The target is the small ribosomal subunit protein uS8c from Pentapetalae: MGRRILNDALRTIVNAEKRGFASAELKPISNVMASFLQIMKYRGYIKDFEVHDPHRVGRISVQLLGRVKDCRAITYRQDIKAQHIDSYKARMLPTHQWGYVVITTPNGVLDHEEAIRQNVGGQVLGYFY

The starting binder is a nanobody, numbered sequentially along its chain: QVQLVESGGGLVQAGGSLRLSCAASGFAFRFYNMGWYRQAPGKQRELVAAISNLGIIKYGDSVKGRFTISRGNAKNTVYLQMNSLSVEDTAVYYCARVFGPLYSGYDPDELFYWGQGTQVTVSS

Structure prediction before any mutation:
Amino acid sequence: MGRRILNDALRTIVNAEKRGFASAELKPISNVMASFLQIMKYRGYIKDFEVHDPHRVGRISVQLLGRVKDCRAITYRQDIKAQHIDSYKARMLPTHQWGYVVITTPNGVLDHEEAIRQNVGGQVLGYFY
Amino acid sequence: QVQLVESGGGLVQAGGSLRLSCAASGFAFRFYNMGWYRQAPGKQRELVAAISNLGIIKYGDSVKGRFTISRGNAKNTVYLQMNSLSVEDTAVYYCARVFGPLYSGYDPDELFYWGQGTQVTVSS
């Protein structure tokens, strides 16, 4: 399972943000990592990302905005039902006003807002704020 | 440079079938969500079908059971099989590369790259 790979990539992003870098390079890469990054871009936490050399090991360059305080993968199995997503978010995130929990669901990789709106639960991938 | 080129559109009688193809280039296709959208004259562009980079599929309500989306990552191509076509399916069909959740209720232009579209016309 690529959860360790995802967690290492998210740590690289946090370290780059703390140093004030404009970008971070991620390798090795995975499809789940790309799905997580698409949500971070969608919510405005990163500016963009680009996948390079996908036919081999590959790498992802991430354009940073200085807006990520922390992001982590959950490396153990954590399933949550739609009705329990809000309580899980309240436990994991430092504030009620910003930050997102990312969940792999039957409807795709979603953040908690979309998962609640679609009334679906699933397995937690991680969070960012 | 991202390019999305649709093909397979045309004129078809009601009850008939068409298969649309979208050839993608200029990006690492297998890592991105892809979709088909359509726009009839005087109407807003609407979701027809979408398929995530992980293979998860969503359909618009009006096409469920009649249309099938698939992707060929080796060929960098996304397909739309359209069966049981009716006059209401007449529209320009657009291939899209989608950033973010596959079918969020939030749709700013920066989240999509669009092809030029292919016309599908269903005659009675």

Every structure and binding outcome here comes from computation rather than experiment.

With Y103I, the predicted hold of the binder on the target is essentially unchanged from the starting design, our baseline. Tyr103, in the binder's CDR3 loop, uses its backbone to hydrogen bond to the target's Arg117. Isoleucine gives up that bond and rests against the target's Gln118 instead. The new contact may roughly make up for the old one, and the baseline stays as it is.

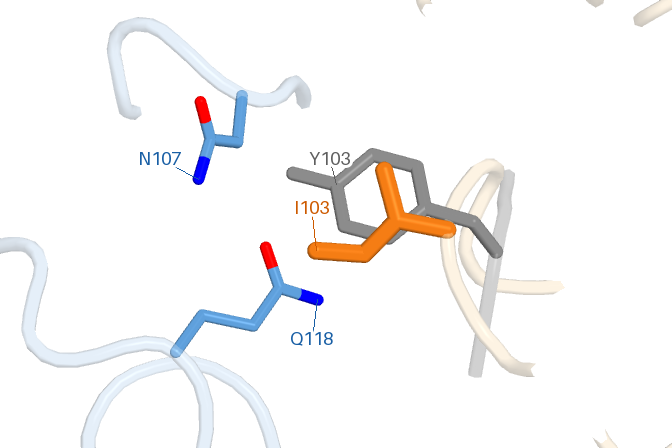
Y103I near the target's Asn107 and Gln118, with the old side chain in gray, the new one in orange and target residues in blue. Dashes in these pictures mark polar contacts in a single prediction; the text counts only contacts that most of the models share.

I'd call A28P a loser for predicted binding to the target. Ala28, in the binder's CDR1, sets its methyl group against the target's Val51. With proline there, the binder cannot be placed with confidence. Proline restricts the backbone and removes an amide hydrogen, so my inference is that this stretch of loop accommodates it poorly. We keep alanine.

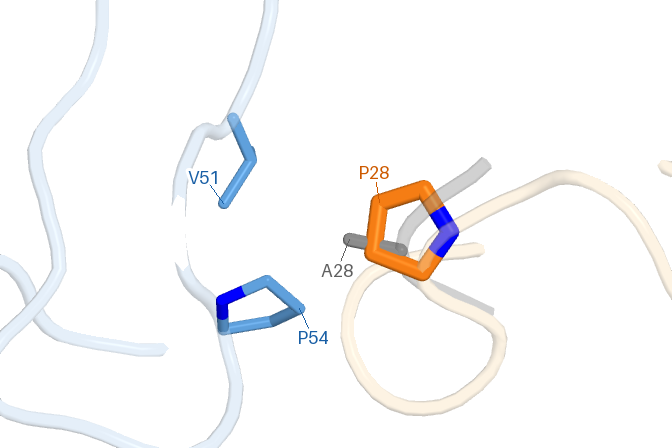
A28P shown with the target's Val51 and Pro54.

Here we examine P101S. Predicted binding to the target is diminished by it. Pro101, in the binder's CDR3, lies against Tyr42 and Glu114, both in target helices. The serine design has no reliable bound arrangement from which to read contacts. Serine is more polar and more flexible, so it probably sacrifices both a nonpolar surface and some of the loop's stiffness. Proline stays.

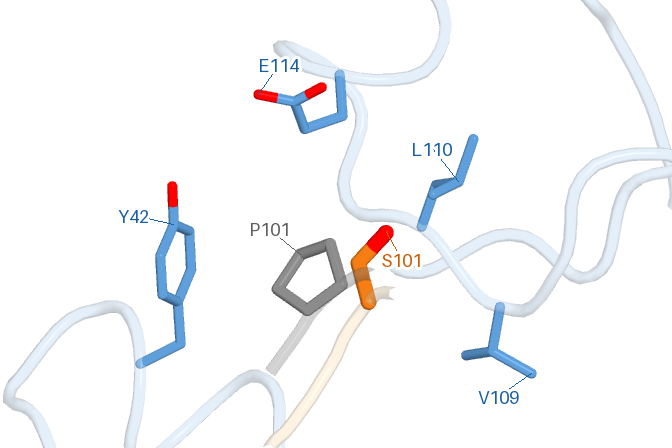
P101S laid onto the baseline pose, with the target's Tyr42, Val109, Leu110 and Glu114.

The binder is altered by F31Q, and its modelled grip on the target is greatly loosened. Phe31 of CDR1 nestles among the target's Ile29, Asn31, Ala34 and Val51, while its backbone hydrogen bonds to the target's Gln38. That largely nonpolar patch suits a phenyl ring. With glutamine, the binder's position is uncertain, plausibly because a flexible polar amide is a poor substitute for the ring. The edit is dropped.

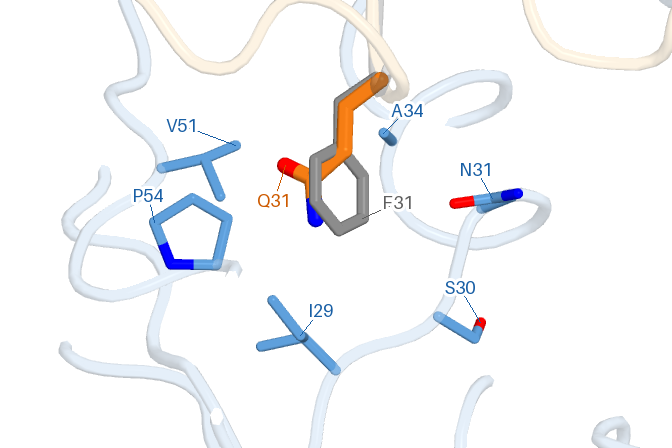
F31Q overlaid on the baseline pose, among the target's Ile29, Asn31, Ala34 and Val51.

With F31S, the binder's predicted hold loosens sharply. Serine is far too short to cover the surface that phenylalanine spans between the target's Ile29 and Val51, and it brings a hydroxyl to a mostly hydrophobic setting. No dependable complex emerges, so lost packing is only the likely explanation. The baseline keeps Phe31.

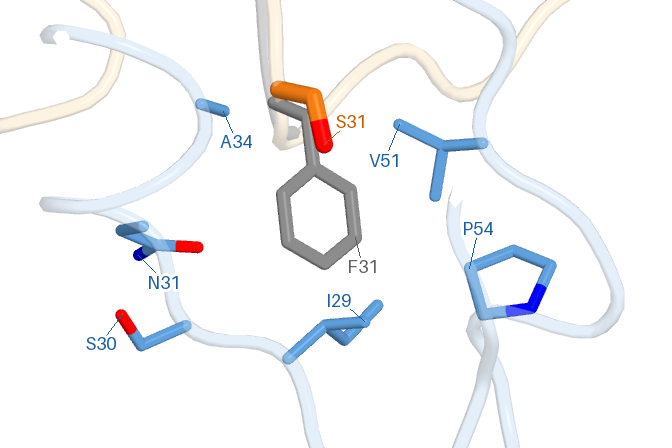
F31S placed on the baseline pose, beside the target's Ile29, Asn31, Ala34 and Val51.

I'd call R30L a loser by a wide margin in computed binding. Arg30, in the binder's CDR1, only grazes the target's Asn31, and the leucine design has no trustworthy placement. Such a light contact doesn't explain so large a loss. The positive charge, or simply a polar side chain here, may matter more than it appears to. We retain arginine.

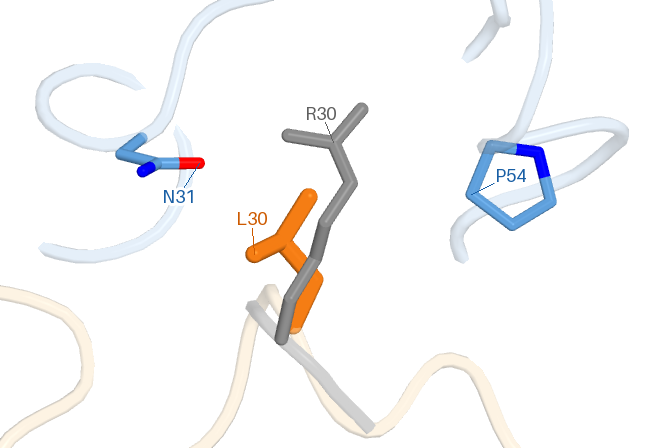
R30L superimposed on the baseline pose, near the target's Asn31 and Pro54.

Here we examine F31Y. Binding to the target is predicted to be greatly diminished. Tyrosine keeps the ring that meets the target's Ile29, Ala34 and Val51, adding only a hydroxyl at its tip, yet the binding geometry becomes uncertain. I suspect the patch lacks either room or a hydrogen bonding partner for that hydroxyl. An aromatic ring alone is apparently not enough, and the baseline stands.

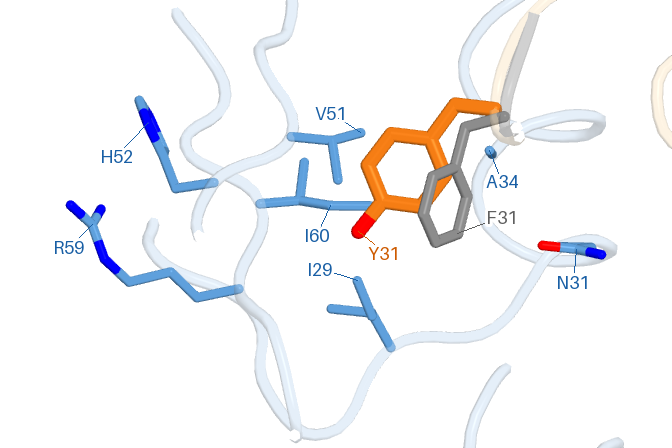
F31Y laid onto the baseline pose, with target residues including Ile29, Val51, His52, Arg59 and Ile60.

The binder is altered by R30V. Its computed grip is thereby much loosened. A short, branched hydrocarbon replaces the arginine that brushes the target's Asn31, and no clear binding mode results. Again the contacts offer little explanation. Leucine and valine differ in shape but both remove a long, charged side chain, which points to that shared loss as the cause. Arg30 remains in the binder.

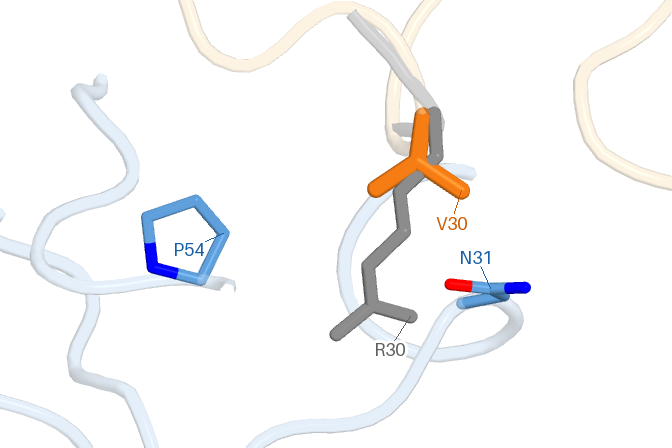
R30V overlaid on the baseline pose, next to the target's Asn31 and Pro54.

With Y103N, the expected hold on the target is about the same. The binder's Asn103 makes the backbone hydrogen bond to the target's Arg117 just as tyrosine does, which is reasonable for a bond that needs no side chain atoms. Taken with isoleucine, this suggests that the position tolerates quite different chemistry. With nothing gained, the edit is not carried forward.

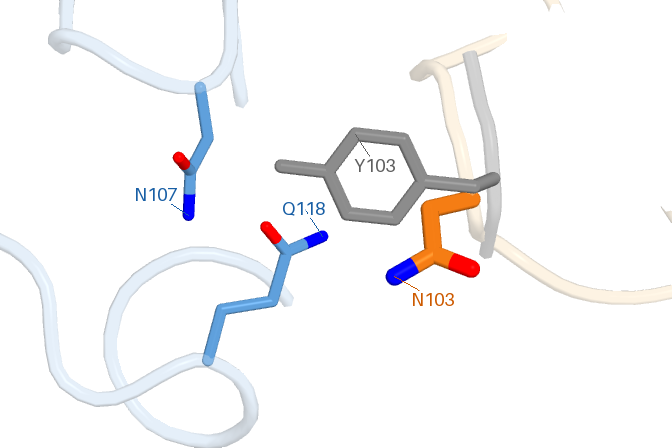
Y103N shown with the target's Asn107 and Gln118.

I'd call K58E a heavy loser for predicted binding. Lys58, in the binder's CDR2, leans against Asn107 in a target loop. Glutamate shortens the side chain and reverses its charge, and the binder no longer has a well-defined seat. Either the lost reach or the negative charge could be responsible, and this design cannot separate them. We stay with lysine.

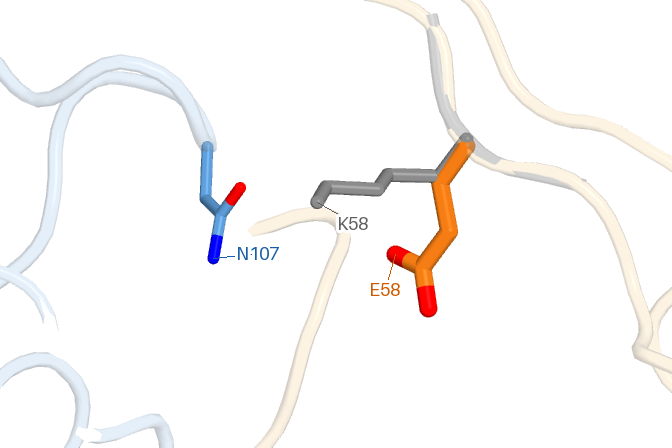
K58E placed on the baseline pose, beside the target's Asn107.

Here we examine N53Y. Modelled binding is severely diminished by it. The binder's Asn53, in CDR2, hydrogen bonds to the backbone of the target's Asn31 and to the target's Ser35. A compact amide is well suited to such close polar contacts along a helix. Tyrosine probably cannot reproduce them and may crowd the surface, though its placement is too uncertain to tell. Asparagine is kept.

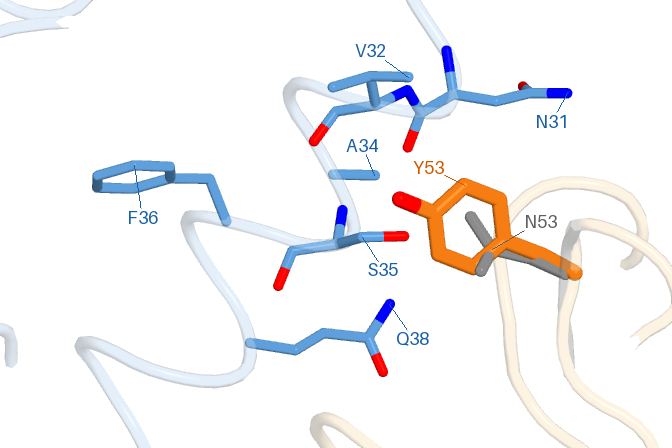
N53Y superimposed on the baseline pose, with target residues including Asn31, Ala34, Ser35 and Gln38.

The binder is altered by F31T, and its predicted grip is loosened. Threonine has a methyl group but nothing like the ring's broad surface against the target's Ile29 and Val51. The loss is milder than with glutamine, serine or tyrosine, and without a reliable complex I can't say why. All of these replacements are consistent with a patch that prefers a large, wholly nonpolar side chain, so phenylalanine stays.

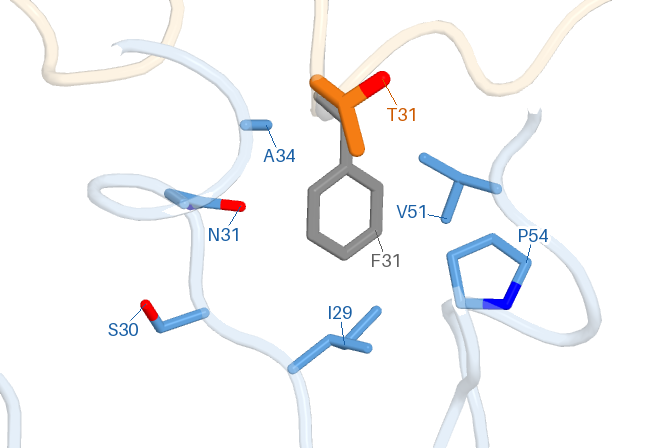
F31T among the target's Ile29, Ser30, Asn31, Ala34, Val51 and Pro54.

With L54V, the computed hold on the target loosens a great deal. Leu54, in the binder's CDR2, sits against the target's Asn31, whereas the valine design yields no convincing arrangement. Valine is also hydrophobic, but it is shorter and branches right beside the backbone. It may fall short of the target or disturb the turn of the loop. We keep leucine.

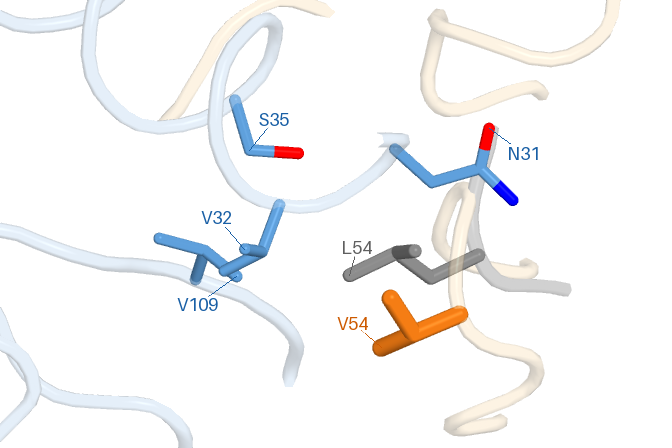
L54V near the target's Asn31, Val32, Ser35 and Val109.

I'd call L54R neutral for predicted binding. Arginine exchanges leucine's packing against the target's Asn31 for glancing contacts with the target's Asn31, Val32, Ser35, Thr104 and Val109. Like leucine, it extends farther than valine and is unbranched at its first side chain carbon. I infer that reach or shape matters more here than hydrophobicity. The baseline is unchanged.

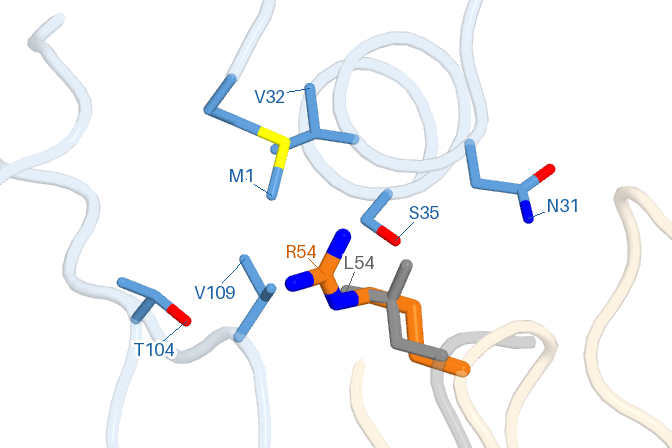
L54R with the target's Met1, Asn31, Val32, Ser35, Thr104 and Val109.

Here we examine F112D. Predicted binding to the target is greatly enhanced by it. Phe112, in the binder's CDR3, has no consistent contact with the target, while aspartate forms a salt bridge with the target's Lys41. Giving that positive charge a negative partner is the likeliest source of the gain.

Other contacts shift too. The binder's Ser104 gains a hydrogen bond to the target's Arg117, the binder's Tyr106 and Leu111 come away from the target's Tyr42, and the backbone bond from the binder's Phe31 to the target's Gln38 disappears. This rearrangement may contribute as well. The F112D design becomes the baseline.

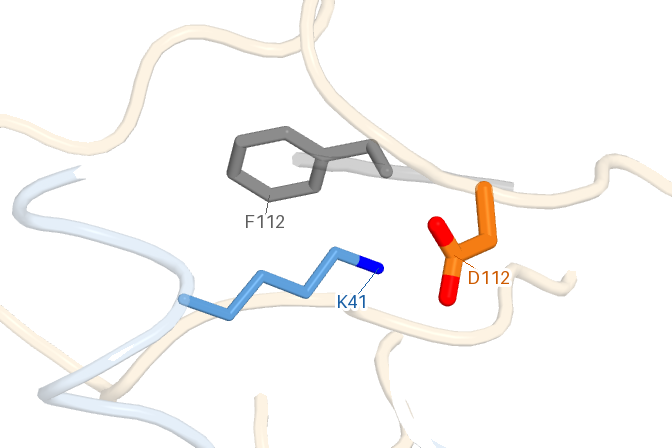
F112D shown with the target's Lys41.

The binder, now carrying Asp112, is altered by F99D. Its modelled grip is thereby tightened. Phe99 of CDR3 lies against the target's Lys41, whereas aspartate only skims it. Meanwhile the binder's Ser104 gives up its bond to the target's Arg117 and settles against the target's Tyr42, which the binder's Tyr103 leaves.

These contacts don't readily explain the gain. Charges attract without touching, so more negative charge near that lysine may help, as may the resettling of the loop. We carry F99D/F112D forward as the baseline.

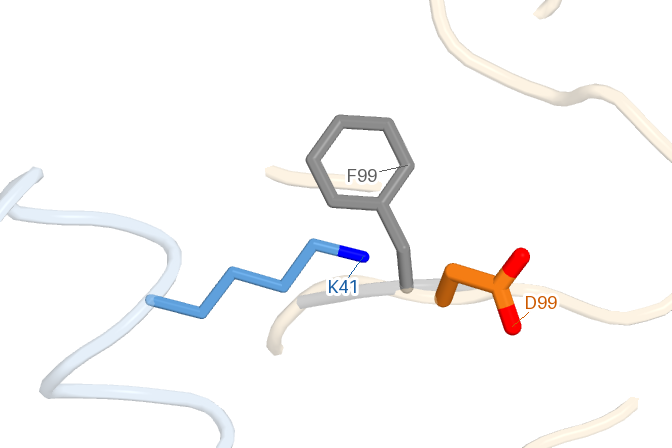
F99D shown with the target's Lys41.

With Y32Q, the predicted hold on the target loosens drastically. Tyr32 of the binder's CDR1 meets the target's Phe49 in the starting design, but in this baseline it presses against the target's Val51 and hydrogen bonds to that residue's backbone. Glutamine makes no lasting contact. Although it can form hydrogen bonds, it presumably lacks the reach and rigid, flat surface needed at this strand. Tyrosine is retained.

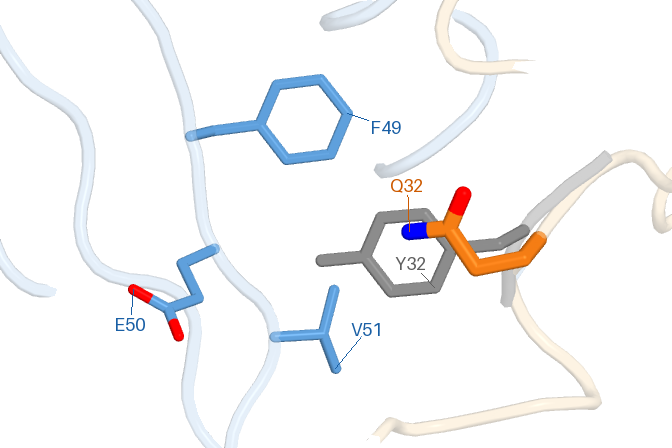
Y32Q beside the target's Phe49, Glu50 and Val51.

The best design in the series is F99D/F112D, which has a confidently modelled interface and is predicted to bind far better than the starting design: QVQLVESGGGLVQAGGSLRLSCAASGFAFRFYNMGWYRQAPGKQRELVAAISNLGIIKYGDSVKGRFTISRGNAKNTVYLQMNSLSVEDTAVYYCARVDGPLYSGYDPDELDYWGQGTQVTVSS

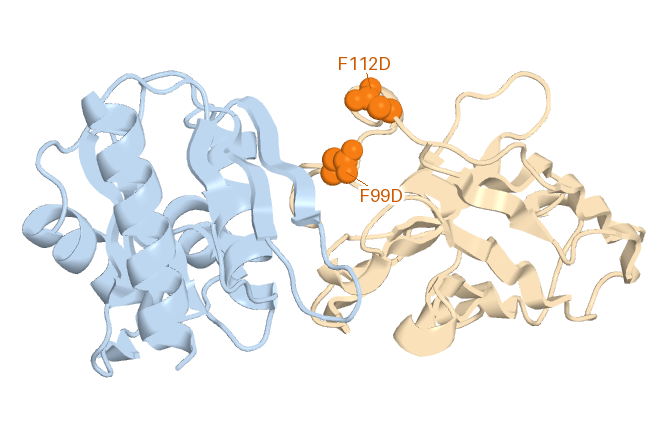
The whole final complex, with the target in pale blue, the binder in pale orange and the binder's Asp99 and Asp112 side chains as orange spheres.

So what does this target want from a binder? In CDR1, the predictions favor phenylalanine at 31 for the patch around the target's Ile29 and Val51, with alanine at 28 and tyrosine at 32 also meeting that valine. They favor arginine at 30, which in the final complex forms a salt bridge with the target's Asp53. In CDR2, they favor a compact asparagine at 53 to bond with the target's Asn31 and Ser35, and a side chain with reach, leucine or arginine, at 54. The binder's Asn33 bonds to the target's Gln38, and its Ile56 rests on the target's Asn107 and Gly108, though neither position is varied here.

In CDR3, the predictions favor proline at 101, against the target's Ile39 and Tyr42, and leave latitude at 103. They prefer aspartate to phenylalanine at 99 and 112, probably to complement the target's Lys41. Neither aspartate is among the firm contacts of the final complex, so the benefit may lie in local charge more than in a fixed salt bridge.

On the binder's side, the predictions argue against proline at 28, serine at 101, hydrophobic replacements at 30, a bulky ring at 53, valine at 54 and charge reversal at 58. They also disfavor glutamine at 32 and anything smaller or more polar at 31, where even one added hydroxyl is predicted to cost a great deal.